Varying a minibinder against sulfite reductase

The target is sulfite reductase from Rhodospirillales, possibly a single domain of it.

Target sequence: MKAITANRLRDGDVVFLGEGGRWVESFAEAALFARSDADAVLAAAKEKAEREQFGVDIYAFEVTEENGVPVPATMRERIRTAGPTVRTDLGKQAA

Starting minibinder: QLSRLFALAREGKLSSSERREFMRMLREEGRELLAELDSLMRQMTPEQRAMFKEQADEIRNGFDSVDDPAGLFDFLYRLDTLISSEKAALAQ

Backbone model:
């Protein structure tokens, strides 16, 4: 499975492609795609985002499952999904 | 087992050994991201490199001095964001 992420131009924050082609701040709301579909979804998202000047660094990343929960396969994307947004996830308030 | 370390860090419940392991993993990722940052900066003009050098140096220095997972995580998140900014600059 794959998901798609970008950095939002207005504030540089990390976002994920959600259902209906909208960008969401929480990975829990991110849409997951079969590996075979991901290249086409990514190409469409890049084209739209460039046209609308919405975001940069748009890419797909691997998602695996732990205890029935989707999680990023790599440390880098776990940092992005758990990162210090305006939310207090893994950061200072969560501690 | 990465998910467990993140969950424990989030709750402030890392043991000393778990904290050391989590810090080690975060620092290893940081070295990889710094290598990518350096690779991108080598593709830049001297003027572009000058634009990003101060931020890169601040992150490198802070990264080495931070002694807790939350602070280290913050630097990693900022480094990832800086890499994205560099990619955007190169695309122009």
């Amino acid at each position: 499975m794959k998901a798609i992420t970008a950095n939002r131009l207005r504030d540089g924050d990390v976002v994920f492609l959600g259902e209906g082609g909208r960008w969401v701040e929480s990975f829990a709301e991110a849409a997951l795609f079969a590996r075979s579909d991901a290249d086409a979804v990514l190409a469409a998202a890049k084209e739209k985002a460039e046209r609308e000047q919405f975001g940069v660094d748009i890419y797909a990343f691997e998602v695996t499952e732990e205890n029935g929960v989707p999680v990023p396969a790599t440390m880098r994307e776990r940092i992005r999904t758990a990162g210090p947004t305006v939310r207090t996830d893994l950061g200072k308030q969560a501690a | 087992q990465l998910s467990r370390l993140f969950a424990l860090a989030r709750e402030g419940k890392l043991s000393s050994s778990e904290r050391r392991e989590f810090m080690r993993m975060l620092r290893e990722e940081g070295r990889e991201l710094l290598a990518e940052l350096d690779s991108l900066m080598r593709q830049m003009t001297p003027e572009q490199r000058a634009m990003f050098k101060e931020q890169a140096d601040e992150i490198r220095n802070g990264f080495d001095s931070v002694d807790d997972p939350a602070g280290l995580f913050d630097f990693l998140y900022r480094l990832d964001t800086l890499i994205s900014s560099e990619k955007a600059a190169l695309a122009q």

Every structure and binding effect described here is predicted by computation rather than measured.

Trial 1. Grafting F73H and D74Y onto the starting design, our first reference, is predicted to loosen its grip. In the binder's fourth helix, Phe73 rests against target Ile79, Ala82, Gly83, Pro84 and Leu90, while its neighbour Asp74 has no steady partner. The variant cannot be placed on the target with confidence, so its contacts are unknown. A polar histidine may suit that largely nonpolar patch poorly, but either mutation could be responsible. Neither is kept.

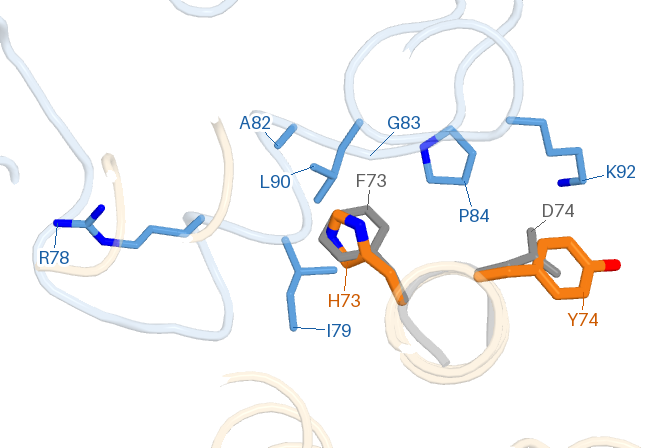
F73H and D74Y, laid onto the earlier design's pose near target Ile79, Ala82, Pro84 and Leu90, with old side chains gray, new ones orange and target residues blue. Here and below, any dashes link polar atoms that lie close in one sampled model; the discussion ignores those that don't recur across predictions.

Trial 2. With F6M and S84H, predicted affinity stays about where it was. In the binder's first helix, Phe6 touches target Met75 and Arg78, whereas methionine reaches only Arg78. In the fourth helix, histidine retains Ser84's hydrogen bond to target Asn7 and adds others to Asp57 and Arg80. A gain at one site may offset a loss at the other, or both may matter little. The reference stands.

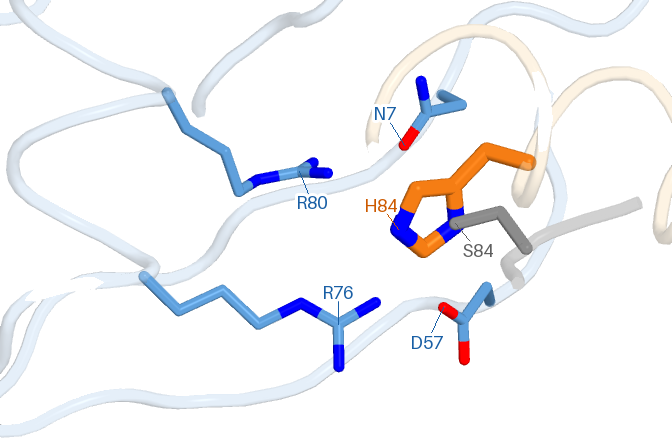
S84H beside target Asn7, Asp57, Arg76 and Arg80.

Trial 3. The binder is modified through L2F and D74I, and its computed affinity holds steady. Phenylalanine meets target Met75 and Arg78 just as binder Leu2 does, and binder position 74 still has no lasting contact. The pose shifts, however: binder Phe6 loses both of those target residues, and binder Leu26 loses Met75. The rearrangement brings no net benefit, and both mutations are dropped.

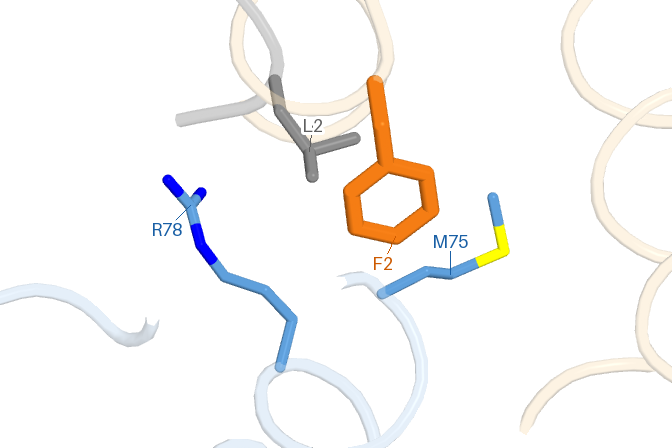
L2F next to target Met75 and Arg78.

Trial 4. For D80S, the affinity prediction comes back flat. Asp80, in the binder's fourth helix, forms salt bridges with target Arg76 and Arg80, while serine offers just a hydrogen bond to Arg80. Those bridges may be worth less than they appear, since charged groups must give up favorable interactions with water to pair at an interface. The reference keeps its aspartate.

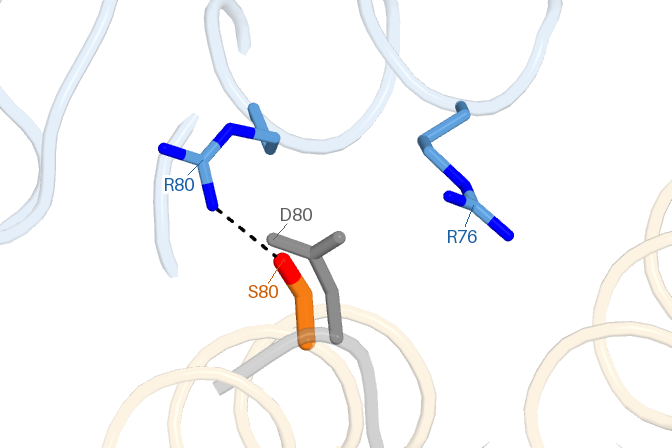
D80S with target Arg76 and Arg80.

Trial 5. Adding Q1S and L33M to the reference improves its modelled grip. At the binder's N-terminus, neither glutamine nor serine steadily touches the target. In the second helix, Leu33 and its replacement both lie against target Arg76. Flexible methionine might fit the arginine's long stem more comfortably, but the contacts do not explain the gain, and neither mutation can take sole credit. Both enter the new reference.

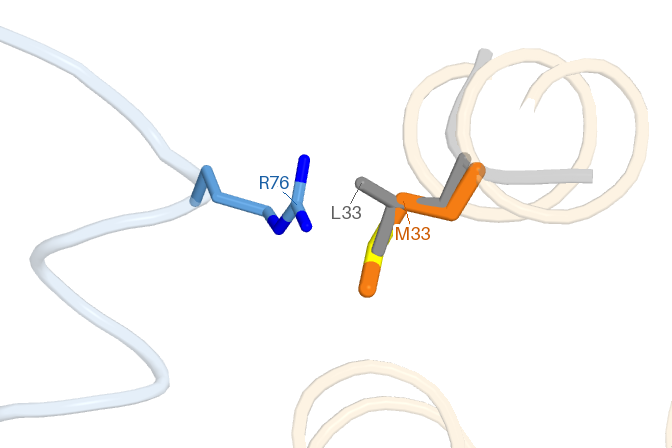
L33M alongside target Arg76.

Trial 6. With F73M, affinity is expected to increase. In the current reference, binder Phe73 touches target Ile79, Ala82, Gly83, Thr85 and Val86, and methionine retains only Thr85. Elsewhere, though, binder Phe6 reaches target Ile79, while binder Arg10 and Asp74 gain hydrogen bonds to the target backbone at Ala82 and Thr85, respectively. Replacing a rigid ring with a pliable, still nonpolar chain may let the surrounding residues settle closer. F73M is carried forward.

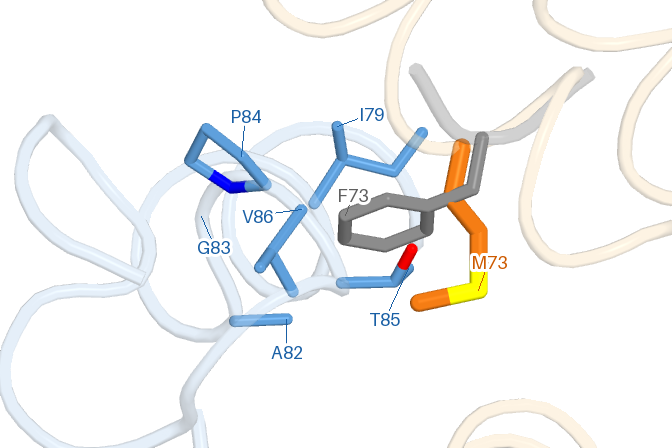
F73M near target Ile79 and the stretch from Ala82 to Val86.

Trial 7. The binder is altered through F6Y, and its predicted affinity falls sharply. Binder Phe6 nestles against Met75, Arg78, Ile79 and Ala82 on a target helix, whereas tyrosine ends up at Thr85 in the following loop. The backbone hydrogen bonds gained in trial 6 disappear, and binder Tyr77 loses touch with target Val14. Tyrosine adds only a hydroxyl, which suggests that the original site has no room or no polar partner for it. Phe6 stays.

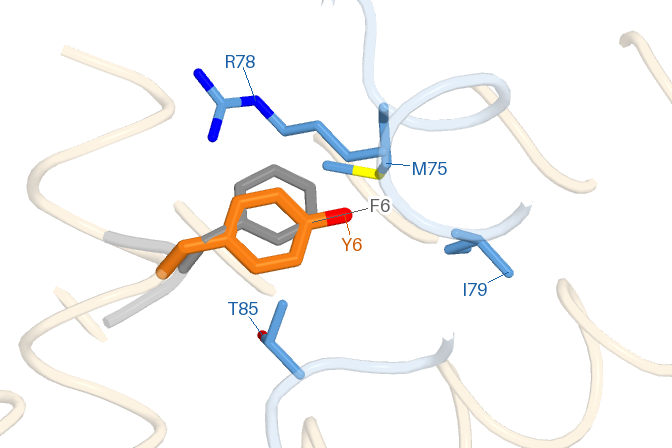
F6Y, with the old binder laid onto the new pose, near target Met75, Arg78, Ile79 and Thr85.

Trial 8. For S3K, the computed verdict is little change in affinity. Ser3, in the binder's first helix, hydrogen bonds to target Glu66 and Arg78. Lysine bonds to Glu66 through its backbone and lies along target Glu66, Val69 and Val71. This looks like an even trade of a short polar contact for broader surface contact, and the mutation is not kept.

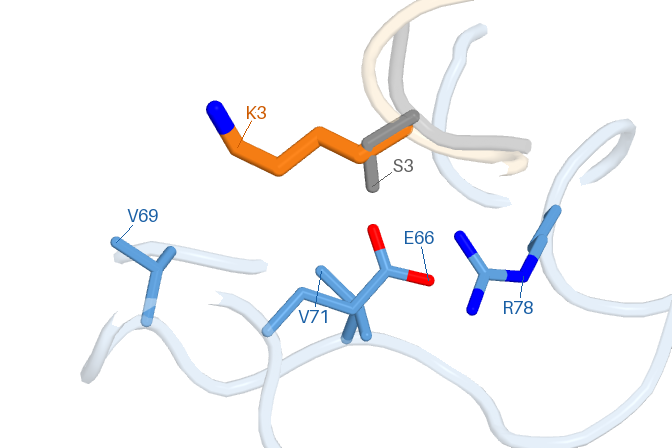
S3K among target Glu66, Val69, Val71 and Arg78.

Trial 9. Grafting E29Q onto the reference leaves its predicted grip essentially unchanged. Glu29, in the binder's second helix, sits against target Met75 and Arg76, and glutamine does the same. The two side chains are nearly identical in shape, and the glutamate makes no salt bridge in this model, which may be why removing its charge costs so little. Glu29 remains.

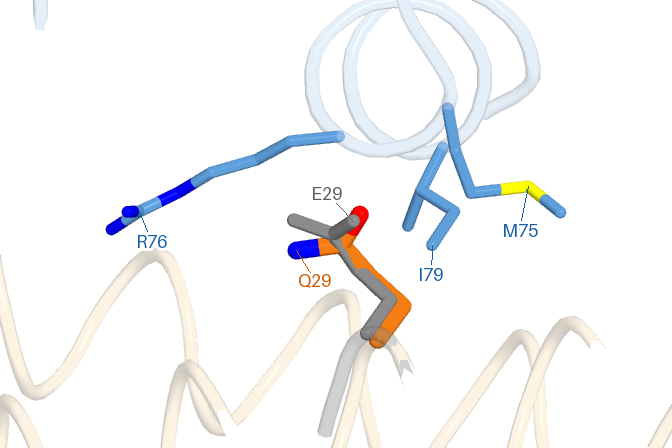
E29Q facing target Met75, Arg76 and Ile79.

Trial 10. With D80S, now made in the current reference, affinity is predicted to increase. Binder position 80 gives up its salt bridges to target Arg76 and Arg80 but still touches the latter. Binder Glu29 now pairs with target Arg76, binder Leu26 reaches target Ile79, and binder Tyr77 hydrogen bonds to the backbone of target Val14. In exchange, binder Met33 and Asp74 lose target Arg76 and Thr85, respectively. The same mutation is neutral in trial 4, so the smaller side chain seems to help only alongside one or more of Q1S, L33M and F73M. It joins the reference.

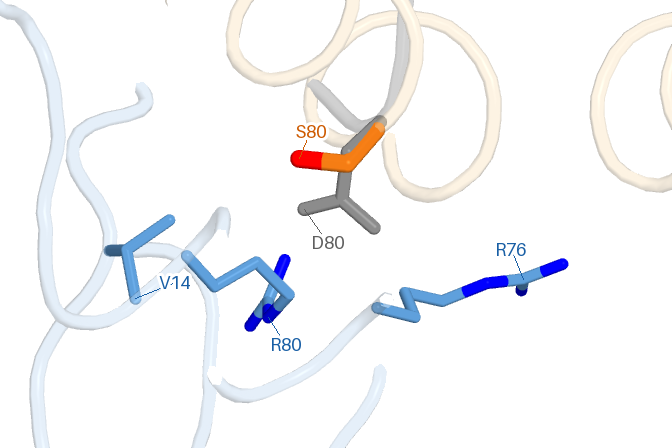
D80S with target Val14, Arg76 and Arg80.

Trial 11. The binder is modified through L2D, and its modelled affinity holds steady. Binder Leu2 leans on target Met75 and Arg78, while aspartate keeps only the arginine. Binder Met25 replaces Phe22 against target Met75, and binder Ser3 loses its backbone hydrogen bond to target Glu66. With phenylalanine also tolerated in trial 3, this end of the helix appears permissive. The reference is unchanged.

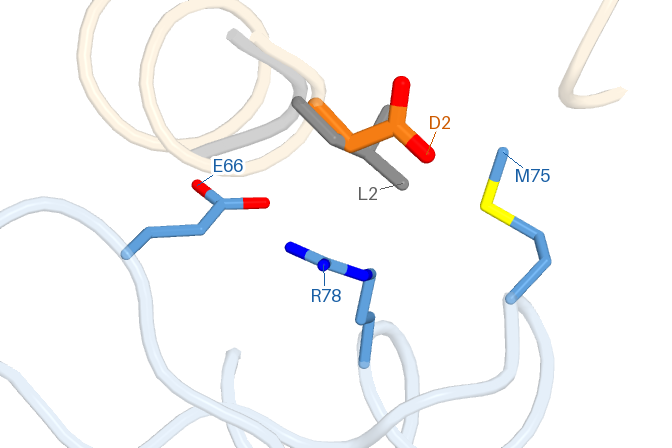
L2D near target Glu66, Met75 and Arg78.

Trial 12. For S85F, the affinity prediction points up. Ser85, late in the binder's fourth helix, has no steady contact, but phenylalanine reaches target Asn7, Leu9, Gly12 and Val56. Binder Thr81 also gains a hydrogen bond to target Asn7, and binder Asp74 meets target Pro84. The large ring probably helps by covering a partly hydrophobic patch that serine is too short to reach. This variant becomes the reference.

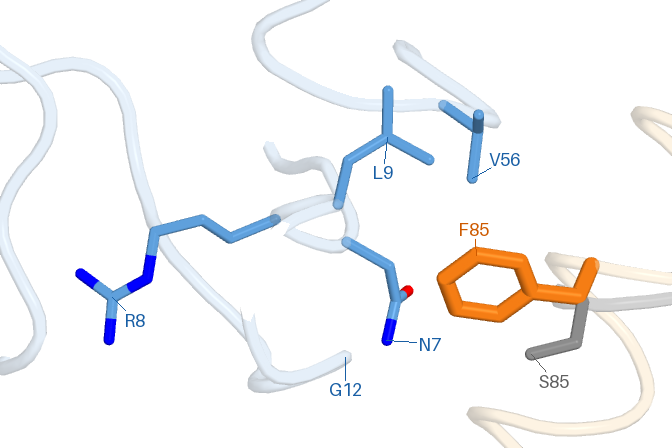
S85F beside target Asn7, Arg8, Leu9, Gly12 and Val56.

Trial 13. Putting F6I and F85M into the reference loosens its computed grip. Where binder Phe6 spans target Met75, Arg78, Ile79 and Ala82, isoleucine merely grazes Arg78 and Ala82. At binder position 85, methionine keeps target Gly12 and Val56 but loses Asn7 and Leu9. New contacts elsewhere, including a hydrogen bond from binder Tyr77 to target Asp13, do not make up the difference. Losing either ring could explain the decline, and both phenylalanines are retained.

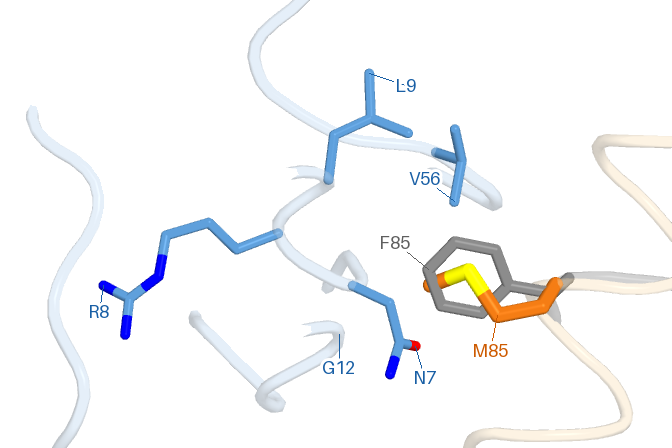
F85M beside target Asn7, Arg8, Leu9, Gly12 and Val56.

Trial 14. With E29W, affinity is expected to drop steeply. Like binder Glu29, tryptophan touches target Met75 and Arg76, and it adds Ile79, but the salt bridge to Arg76 is gone. Target Ile79 also changes partners, losing binder Leu26 and gaining Met73 and Tyr77. Since glutamine is tolerated in trial 9, bulk is a likely culprit, although that trial predates the salt bridge and the lost charge may matter too. The mutation is discarded.

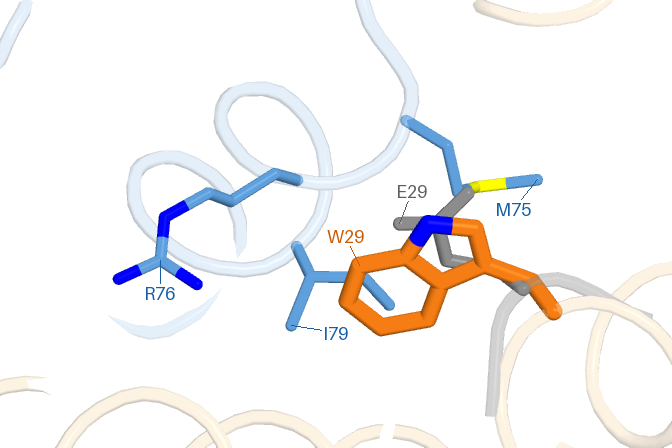
E29W facing target Met75, Arg76 and Ile79.

Trial 15. The binder is altered through A7V, and its predicted affinity stays level. Although Ala7 directly follows Phe6 in the binder's first helix, neither it nor valine makes lasting contact with the target. Consecutive helical residues point about 100 degrees apart, so the added bulk probably faces away from the interface. Alanine stays.

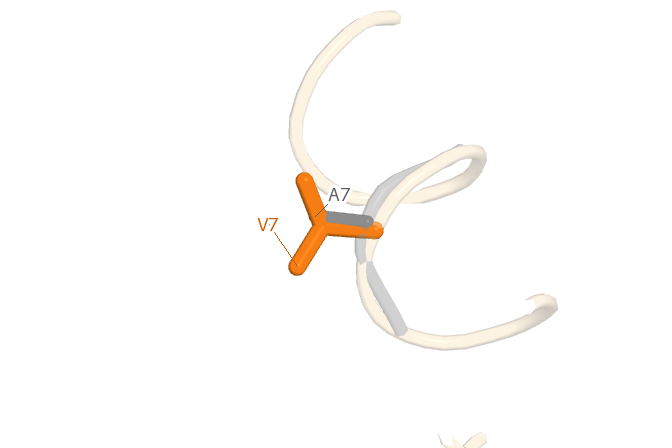
A7V, with no target residue close enough to be drawn.

Trial 16. For F6W, the computed affinity comes back lower. Tryptophan touches the same target residues as binder Phe6: Met75, Arg78, Ile79 and Ala82. Some nonpolar contacts appear nearby, but binder Ser3, Arg10 and Ala70 lose hydrogen bonds involving backbone atoms with target Glu66, Ala82 and Thr85, respectively. The larger ring may wedge the surfaces apart enough to disturb those bonds. The reference keeps phenylalanine.

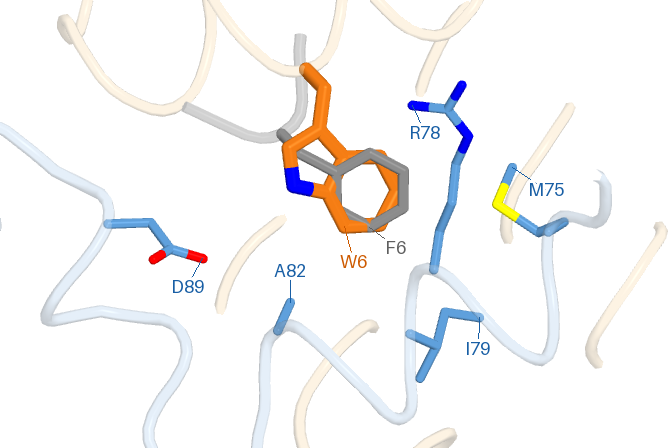
F6W near target Met75, Arg78, Ile79 and Ala82.

The best design overall is the variant from trial 12, carrying Q1S, L33M, F73M, D80S and S85F. It is predicted to bind far better than the start, and its interface is modelled with confidence.

Final sequence: SLSRLFALAREGKLSSSERREFMRMLREEGREMLAELDSLMRQMTPEQRAMFKEQADEIRNGFDSVDDPAGLMDFLYRLSTLISFEKAALAQ

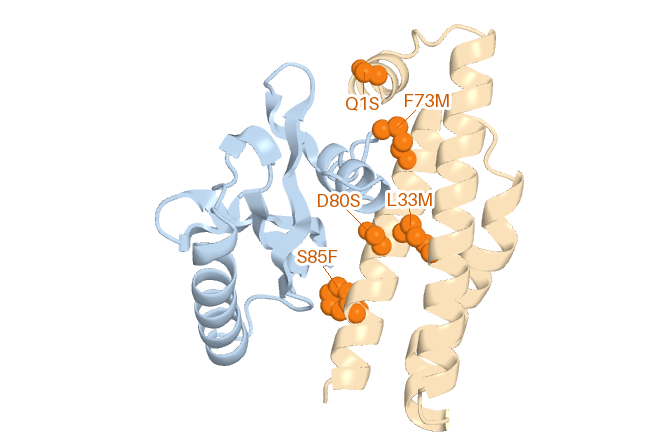
The whole final complex, with the target pale blue, the binder pale orange and side chains that differ from the start as orange spheres.

So what does this target want from a binder? The predictions favor well-fitted hydrophobic cover in two places. One is the target helix bearing Met75, Arg78, Ile79 and Ala82, met by binder Phe6 with support from Leu2, Phe22, Leu26 and Leu76. The other is the patch around target Leu9, Gly12 and Val56, covered by binder Phe85. Binder Tyr77 adds another ring against target Val14, Arg80, Gly83 and Pro84.

Around these, the favored design places the acidic Glu29 and Glu36 opposite target Arg76. Hydrogen bonds link binder Ser3 to target Glu66 and Arg78, binder Arg10 and Asp74 to the target backbone at Ala82, Thr85 and Val86, and binder Thr81 and Ser84 to target Asn7. The predictions prefer flexible methionine at binder position 73 and, with the earlier mutations in place, a small serine at 80, apparently because both let other residues engage. Binder positions 2, 3 and 7 tolerate the replacements tried.

The predictions argue against tyrosine or tryptophan at binder position 6, tryptophan at 29, and the pairs F6I with F85M and F73H with D74Y. Across the series, they favor side chains that fit with the rest of the interface, even when those side chains touch less of the target themselves.